Biochemist: How does a nanobody grip a surface where acidic and basic side chains sit among polar loops and exposed hydrophobic groups? Our target is a BsuPI domain-containing intracellular proteinase inhibitor from a Gemmatimonadota bacterium.

Target: MAVLSLLGFLAACAAAANGANPHSAAREGLVPSLQVNTSGNTVHFTLQISNTGSTPVPLEFTSGQSFDFAVLQAGREVWRWSADQMFTQALRSETLAPGATRSYEATWSPPAGMRGELTASGVLAASNRRVEQRAIFRLP

Starting nanobody: QVQLVESGGGLVQPGGRLRLSCAASGFTFSRFIMQWYRQSPGTERELVAAIIPSGRKTDYGDSVKGRFTISRDNAKTTVYLEMNSLKPEDTATYYCSALGLVDSYWGRGTQVTVSS

In silico complex, binder last:
């Protein structure tokens, strides 16, 4: 049971009483960024995950899917990259070394006439380390 | 709570047909790849068929391609397996499976027996 206490300030979060919870204590040092660029009728998404810490970060995956992207308009999901992707179940382990960055990319062709403010979501699909970054962008 | 409940298994003669169903609940079905696996005694579980969330793409194990068809109904949160031209080597426990972003779920299985 994580107690919100002064001890939380010392170590960037503490594990709690019901045995070490395998929660996010090992997430220290991962910094996501999400870039959204439009060109013609195409939107390009880049999710970068950087290990800015001094220790390797293990990433565990349960399938061939390492990432996902989605677009929301007025709180409704209007597109999701994975909806048309095929993956198999496959346990995988990867390590993100100190100072290393992983990049994931996708493109989207919006429906004709869609304009205005949208929200992009990029997700690292690691089962031990799910990380999401959002970005607002505009279709002119 | 997540549930995957298979039905439609049974005993059938060689050359026969069966239709399996898997009713799903407790998760956002329309975001998951749905799959059928099978396992015979003494063997490893093998992929039979898979269908992506939109329903537009399917994949099949080599031994069933052309004989089996997977489909899904997202409004009814159900996945199906149409099994035609059944052979004795198709005898197995058939399992429904759901594969999501970081999750996977399994049903308890339904028995299919192809025998004279």

Structural biologist: It has to cover the hydrophobic groups while giving buried polar ones a partner. All structures and binding changes here are computed, not measured. Mutations are always in the nanobody, numbered sequentially rather than by an antibody scheme.

Biochemist: In the first round, do Pro53 to Ile, Ser54 to Gly and Ala98 to Asp improve on the starting baseline?

Structural biologist: No, predicted binding declines sharply, and no reliable pose emerges. In CDR2, Pro53 rests on the target's Ala83, and Ser54 hydrogen-bonds to Ala83 and Asp84. Replacing both may slacken that loop, though CDR3's new charge could also contribute.

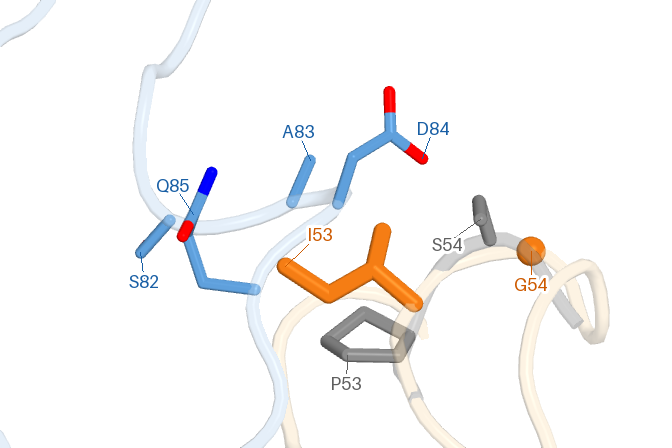
Pro53 to Ile and Ser54 to Gly, overlaid on the earlier pose near Ala83 and Asp84, with old side chains gray, new ones orange and target residues blue. Here and below, any dashes link polar atoms that lie close in one sampled model; the text follows the consensus of the predictions, so the two can differ.

Biochemist: Would I regret ordering Gln35 to Trp, Ala50 to Arg and Ala98 to Ile?

Structural biologist: Probably; modelled binding is far worse, with no dependable pose. Gln35 hydrogen-bonds to the target's Gln89 and Ala50 touches its Met86. Bulkier replacements might crowd that stretch.

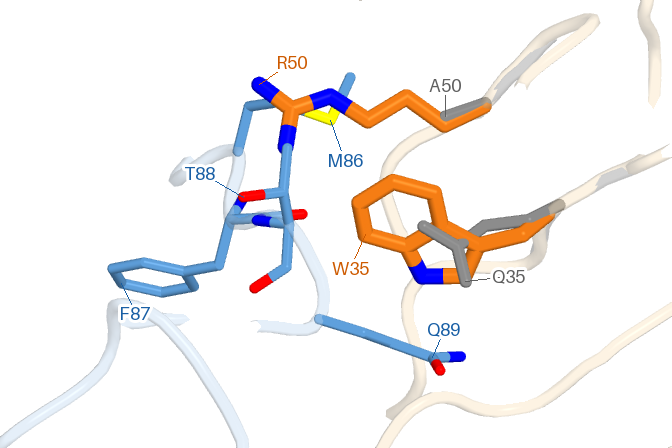
Gln35 to Trp and Ala50 to Arg, overlaid on the earlier pose beside target Met86 and Gln89.

Biochemist: Would Gly100 to Tyr tighten or loosen the grip?

Structural biologist: Tighten it greatly, the prediction says. This CDR3 glycine only grazes the target's Gln65, whereas tyrosine lies against its Asp68 and Arg80 and hydrogen-bonds to both. The ring supplies surface, and a hydroxyl can both donate and accept. Tyr100 joins the baseline.

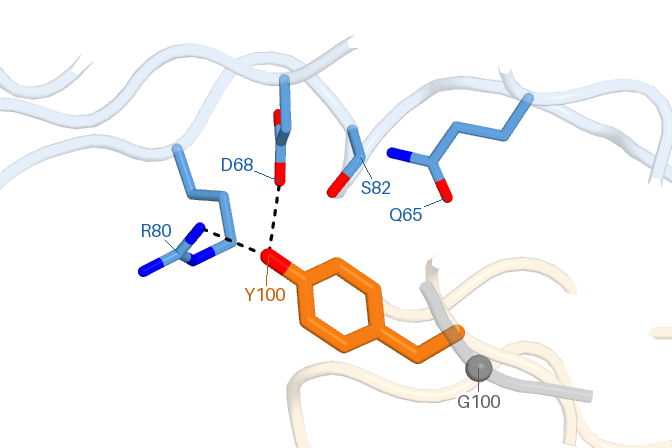
Gly100 to Tyr, with target Gln65, Asp68 and Arg80.

Biochemist: Do Lys57 to Asp, Tyr100 to Asp and Ser104 to Phe improve binding?

Structural biologist: No, it is predicted to fall steeply, and the pose is uncertain. Aspartate replaces Tyr100's ring with a charge that may repel the target's Asp68, while Phe104 lacks the hydroxyl that bonds to its Gln89. Their effects can't be separated.

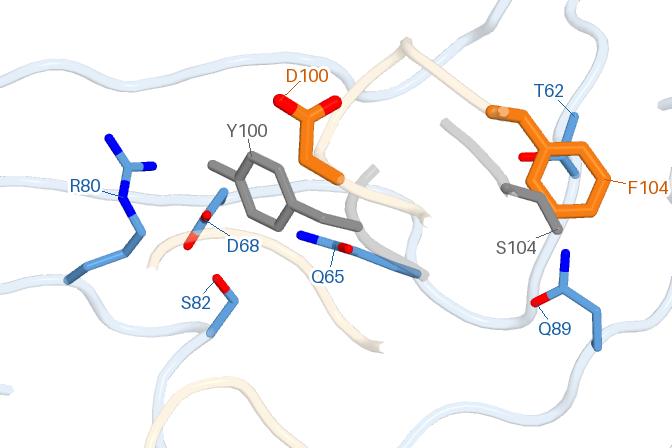
Tyr100 to Asp and Ser104 to Phe, with target Asp68, Arg80 and Gln89.

Biochemist: Is Arg31 to Leu an order I'd regret?

Structural biologist: Probably; expected binding is much worse. Leucine in this CDR1 position still touches the target's Arg80, but gives up the salt bridge to its Glu77. That partner apparently matters more than relieving repulsion between the arginines.

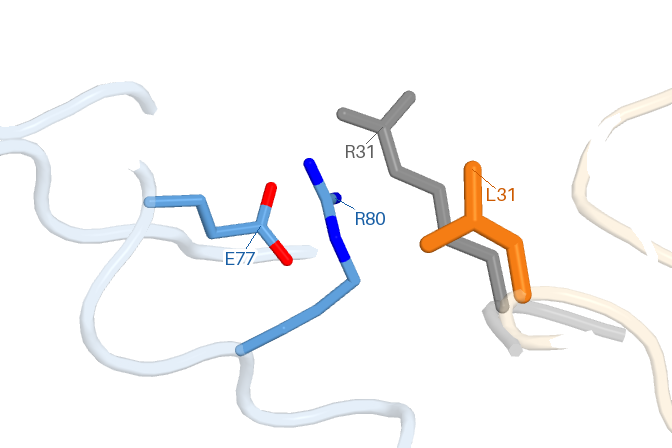
Arg31 to Leu, with target Glu77 and Arg80.

Biochemist: What happens to the grip with Lys57 to Thr, Ser97 to Thr and Leu101 to Ile?

Structural biologist: It loosens greatly in the model. Thr57 meets the target's Met86 and Thr97 keeps the bond to Gln89, but Ile101 loses leucine's packing on target Gln65 and Val123. Our Arg31 also loses its salt bridge, so the damage may be distributed.

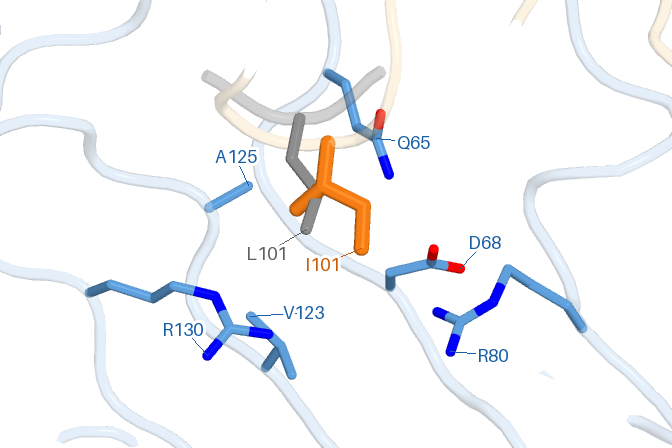
Leu101 to Ile, with target Gln65, Val123 and Ala125.

Biochemist: Do Ile52 to Gly, Pro53 to Ser and Tyr100 to Arg beat the baseline?

Structural biologist: No, computed binding declines heavily. Ser53 gains hydrogen bonds to the target's Ala83, but Gly52 gives up most packing along Asp84 to Met86. Arg100 trades tyrosine's bonds for a positive charge near the target's Arg80, probably another liability.

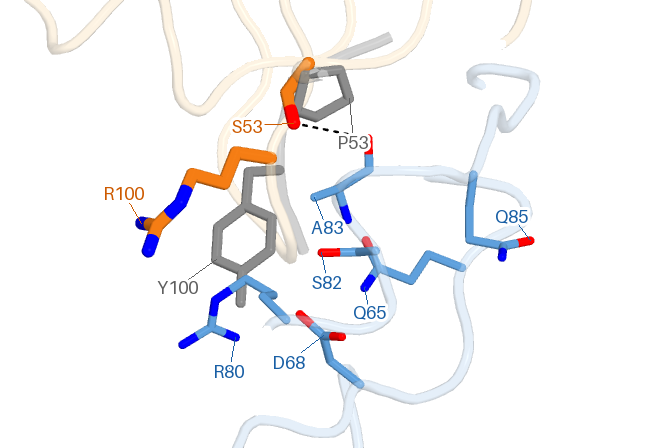
Tyr100 to Arg and Pro53 to Ser, with target Asp68, Arg80 and Ala83.

Biochemist: Would I regret Ile33 to Met, Gln35 to Tyr and Leu99 to His?

Structural biologist: No, predicted binding improves, and all three enter the baseline. Met33 still covers the target's Met86 and Phe87. Tyr35 swaps a hydrogen bond to Gln89 for packing against it and a bond to Phe87's backbone. His99 adds bonds to target Thr62 and Ser63, which leucine's side chain cannot make. This round can't apportion credit.

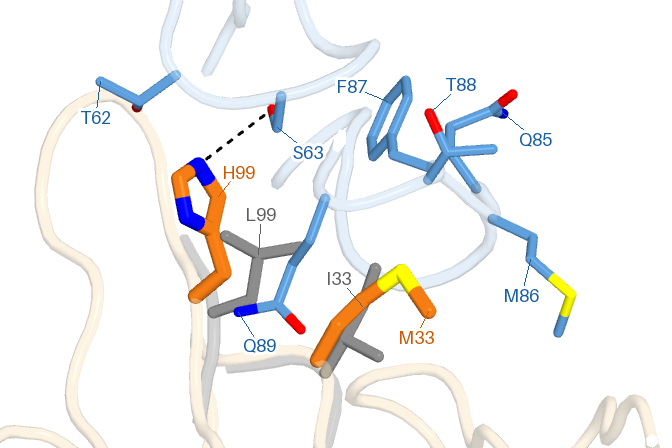
Leu99 to His and Ile33 to Met, with target Thr62, Ser63, Met86 and Phe87.

Biochemist: Does Leu101 to Met tighten or loosen things?

Structural biologist: It loosens them, by prediction. Methionine keeps the backbone bonds and the packing on target Val123 and Ala125, so local contacts don't explain it. Elsewhere, our His99 and Ser104 each lose a hydrogen bond, perhaps because CDR3 settles differently.

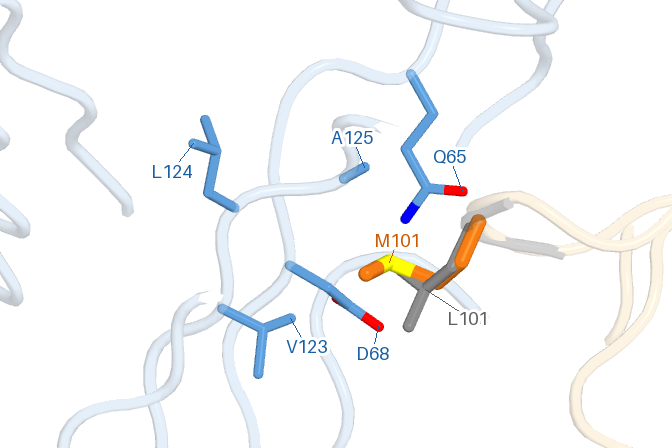
Leu101 to Met, with target Gln65, Val123 and Ala125.

Biochemist: Does reverting His99 to Leu improve binding?

Structural biologist: No, modelled binding declines. Leucine touches the target's Ser63 and Gln89 but forfeits the hydrogen bonds to Thr62 and Ser63. This single change suggests histidine contributes in its own right.

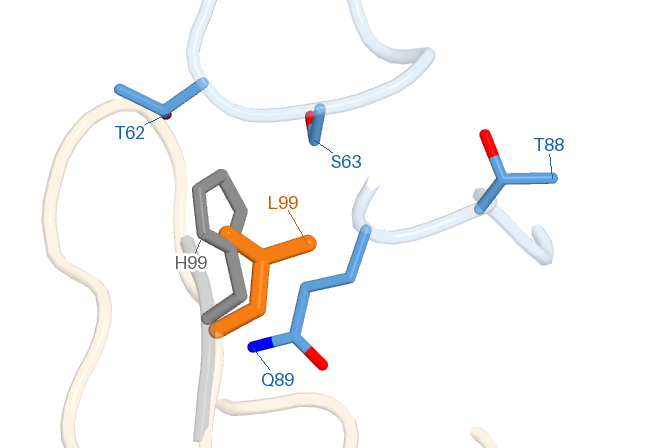
His99 to Leu, with target Thr62, Ser63 and Gln89.

Biochemist: Would I regret ordering Arg31 to Trp?

Structural biologist: Not really; predicted binding is about unchanged, and we keep arginine. Tryptophan packs on the target's Arg80 and hydrogen-bonds to Glu77 in place of the salt bridge. Given leucine's result, a donor seems more important here than a charge.

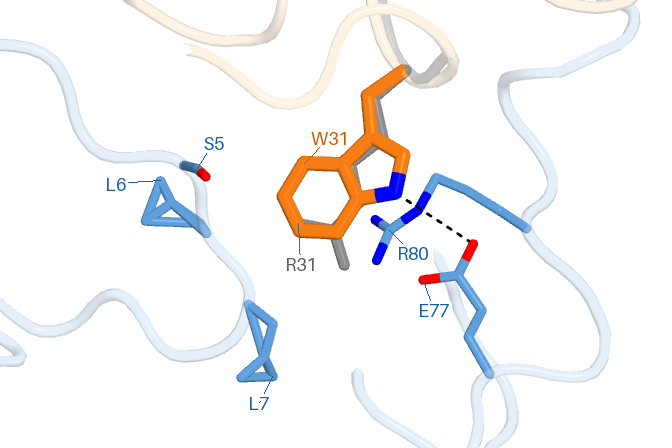
Arg31 to Trp, with the old binder overlaid on the new pose beside target Glu77 and Arg80.

Biochemist: Which way does Ser97 to Val move the grip?

Structural biologist: Looser, in the calculation. Serine, in CDR3, hydrogen-bonds to the target's Gln89, which valine hardly reaches. Our Ser104 loses its bond to that glutamine too, suggesting a linked polar network.

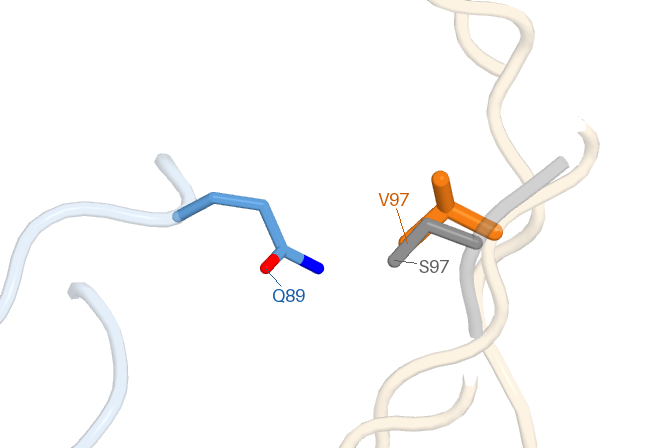
Ser97 to Val, with target Gln89.

Biochemist: Does Lys57 to Thr alone improve on the baseline?

Structural biologist: No, predicted binding is on a par, so lysine stays. It only brushes the target's Asp84 and Met86, and threonine's closer fit on Met86 brings no evident benefit.

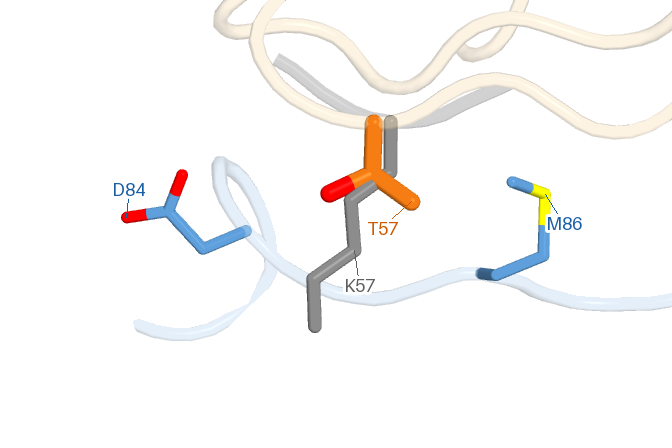
Lys57 to Thr, with target Asp84 and Met86.

Biochemist: Are Arg31 to Glu, His99 to Phe and Leu101 to Gly a purchase I'd regret?

Structural biologist: Probably; binding is expected to be far worse, and the model finds no convincing pose. Glu31 would face the target's acidic Glu77, Phe99 lacks histidine's bonding nitrogens, and Gly101 has no side chain to cover target Val123. Any could contribute.

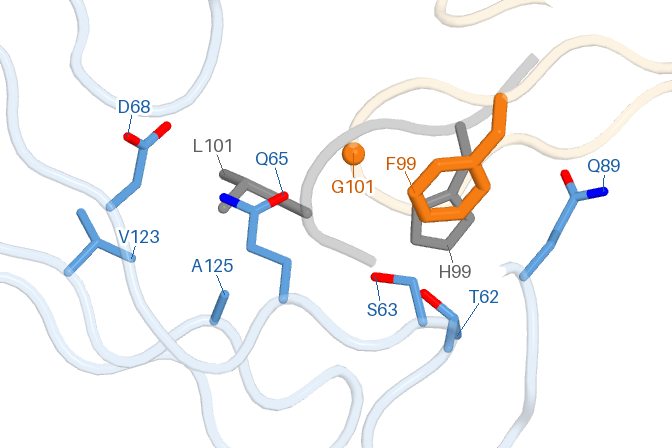
His99 to Phe and Leu101 to Gly, with target Thr62, Ser63, Val123 and Ala125.

Biochemist: Would Tyr100 to Leu tighten or loosen the hold?

Structural biologist: Loosen it severely, the model says. Leucine loses both packing and hydrogen bonds with the target's Asp68 and Arg80, merely skimming Gln65 and Ser82. Hydrophobic bulk alone seems insufficient for that charged pair.

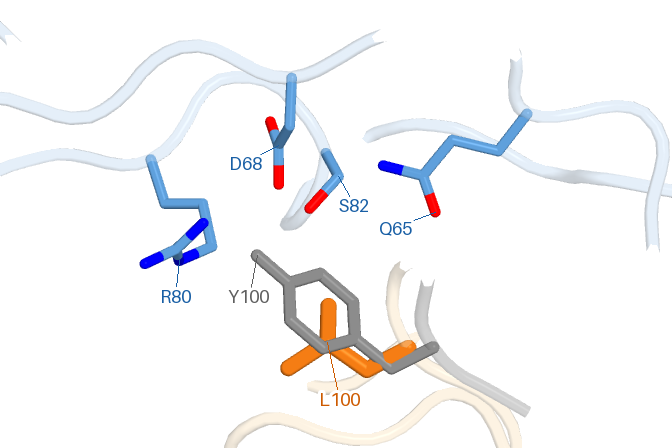
Tyr100 to Leu, with target Gln65, Asp68, Arg80 and Ser82.

Biochemist: Does Ile52 to Thr improve binding?

Structural biologist: Yes, predicted binding improves, and Thr52 enters the baseline. Like isoleucine, it packs on the target's Asp84, Gln85 and Met86. Its smaller size may let CDR2 sit closer, since our Ser54 now packs on Ala83 and our Lys57 bonds to Asp84's backbone.

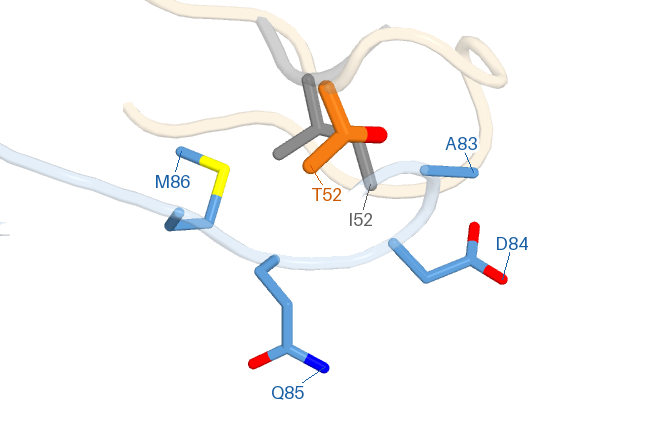
Ile52 to Thr, with target Ala83, Asp84, Gln85 and Met86.

Biochemist: Would I regret His99 to Tyr?

Structural biologist: Probably; computed binding worsens. Tyrosine keeps the bond to the target's Ser63 but loses Thr62. The pose shifts and our Val102 loses its backbone bond to Thr62 as well, so the larger ring may fit poorly.

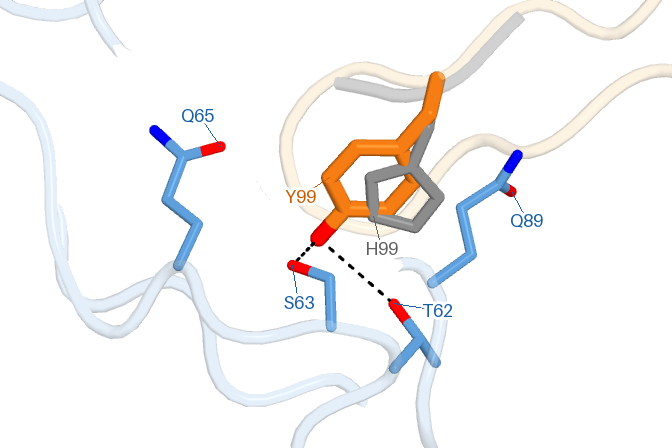
His99 to Tyr, with target Thr62, Ser63 and Gln89.

Biochemist: Which design is best overall?

Structural biologist: The one carrying Met33, Tyr35, Thr52, His99 and Tyr100. It is predicted to bind far better than the start, with a confidently modelled interface.

Final nanobody: QVQLVESGGGLVQPGGRLRLSCAASGFTFSRFMMYWYRQSPGTERELVAAITPSGRKTDYGDSVKGRFTISRDNAKTTVYLEMNSLKPEDTATYYCSAHYLVDSYWGRGTQVTVSS

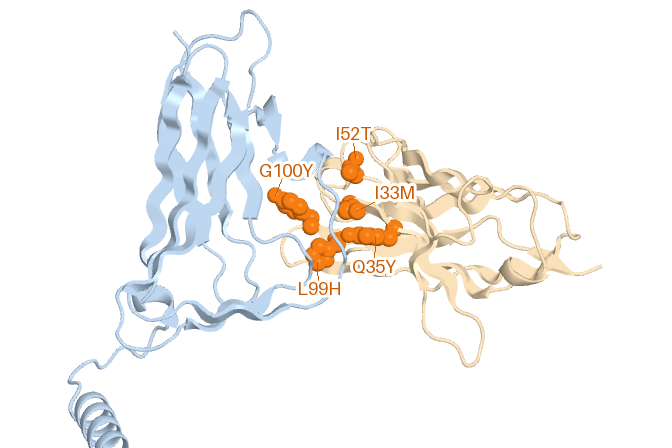
The final complex, with the target pale blue, the binder pale orange and side chains that differ from the start as orange spheres.

Biochemist: So what does this target want?

Structural biologist: The predictions favor side chains that pack and hydrogen-bond at once: Tyr100 against the target's Asp68 and Arg80, His99 against its Thr62 and Ser63, and a donor, arginine or tryptophan, at 31 for its Glu77. They favor a hydroxyl at 97 for target Gln89, leucine at 101 over its Val123 and Ala125, and compact threonine at 52. Met33 and Tyr35 cover the target's Met86, Phe87 and Gln89, though their separate worth is untested. The predictions argue against purely hydrophobic replacements at 31, 97, 99 or 100, against tyrosine at 99 and, less certainly, against a charge at 100.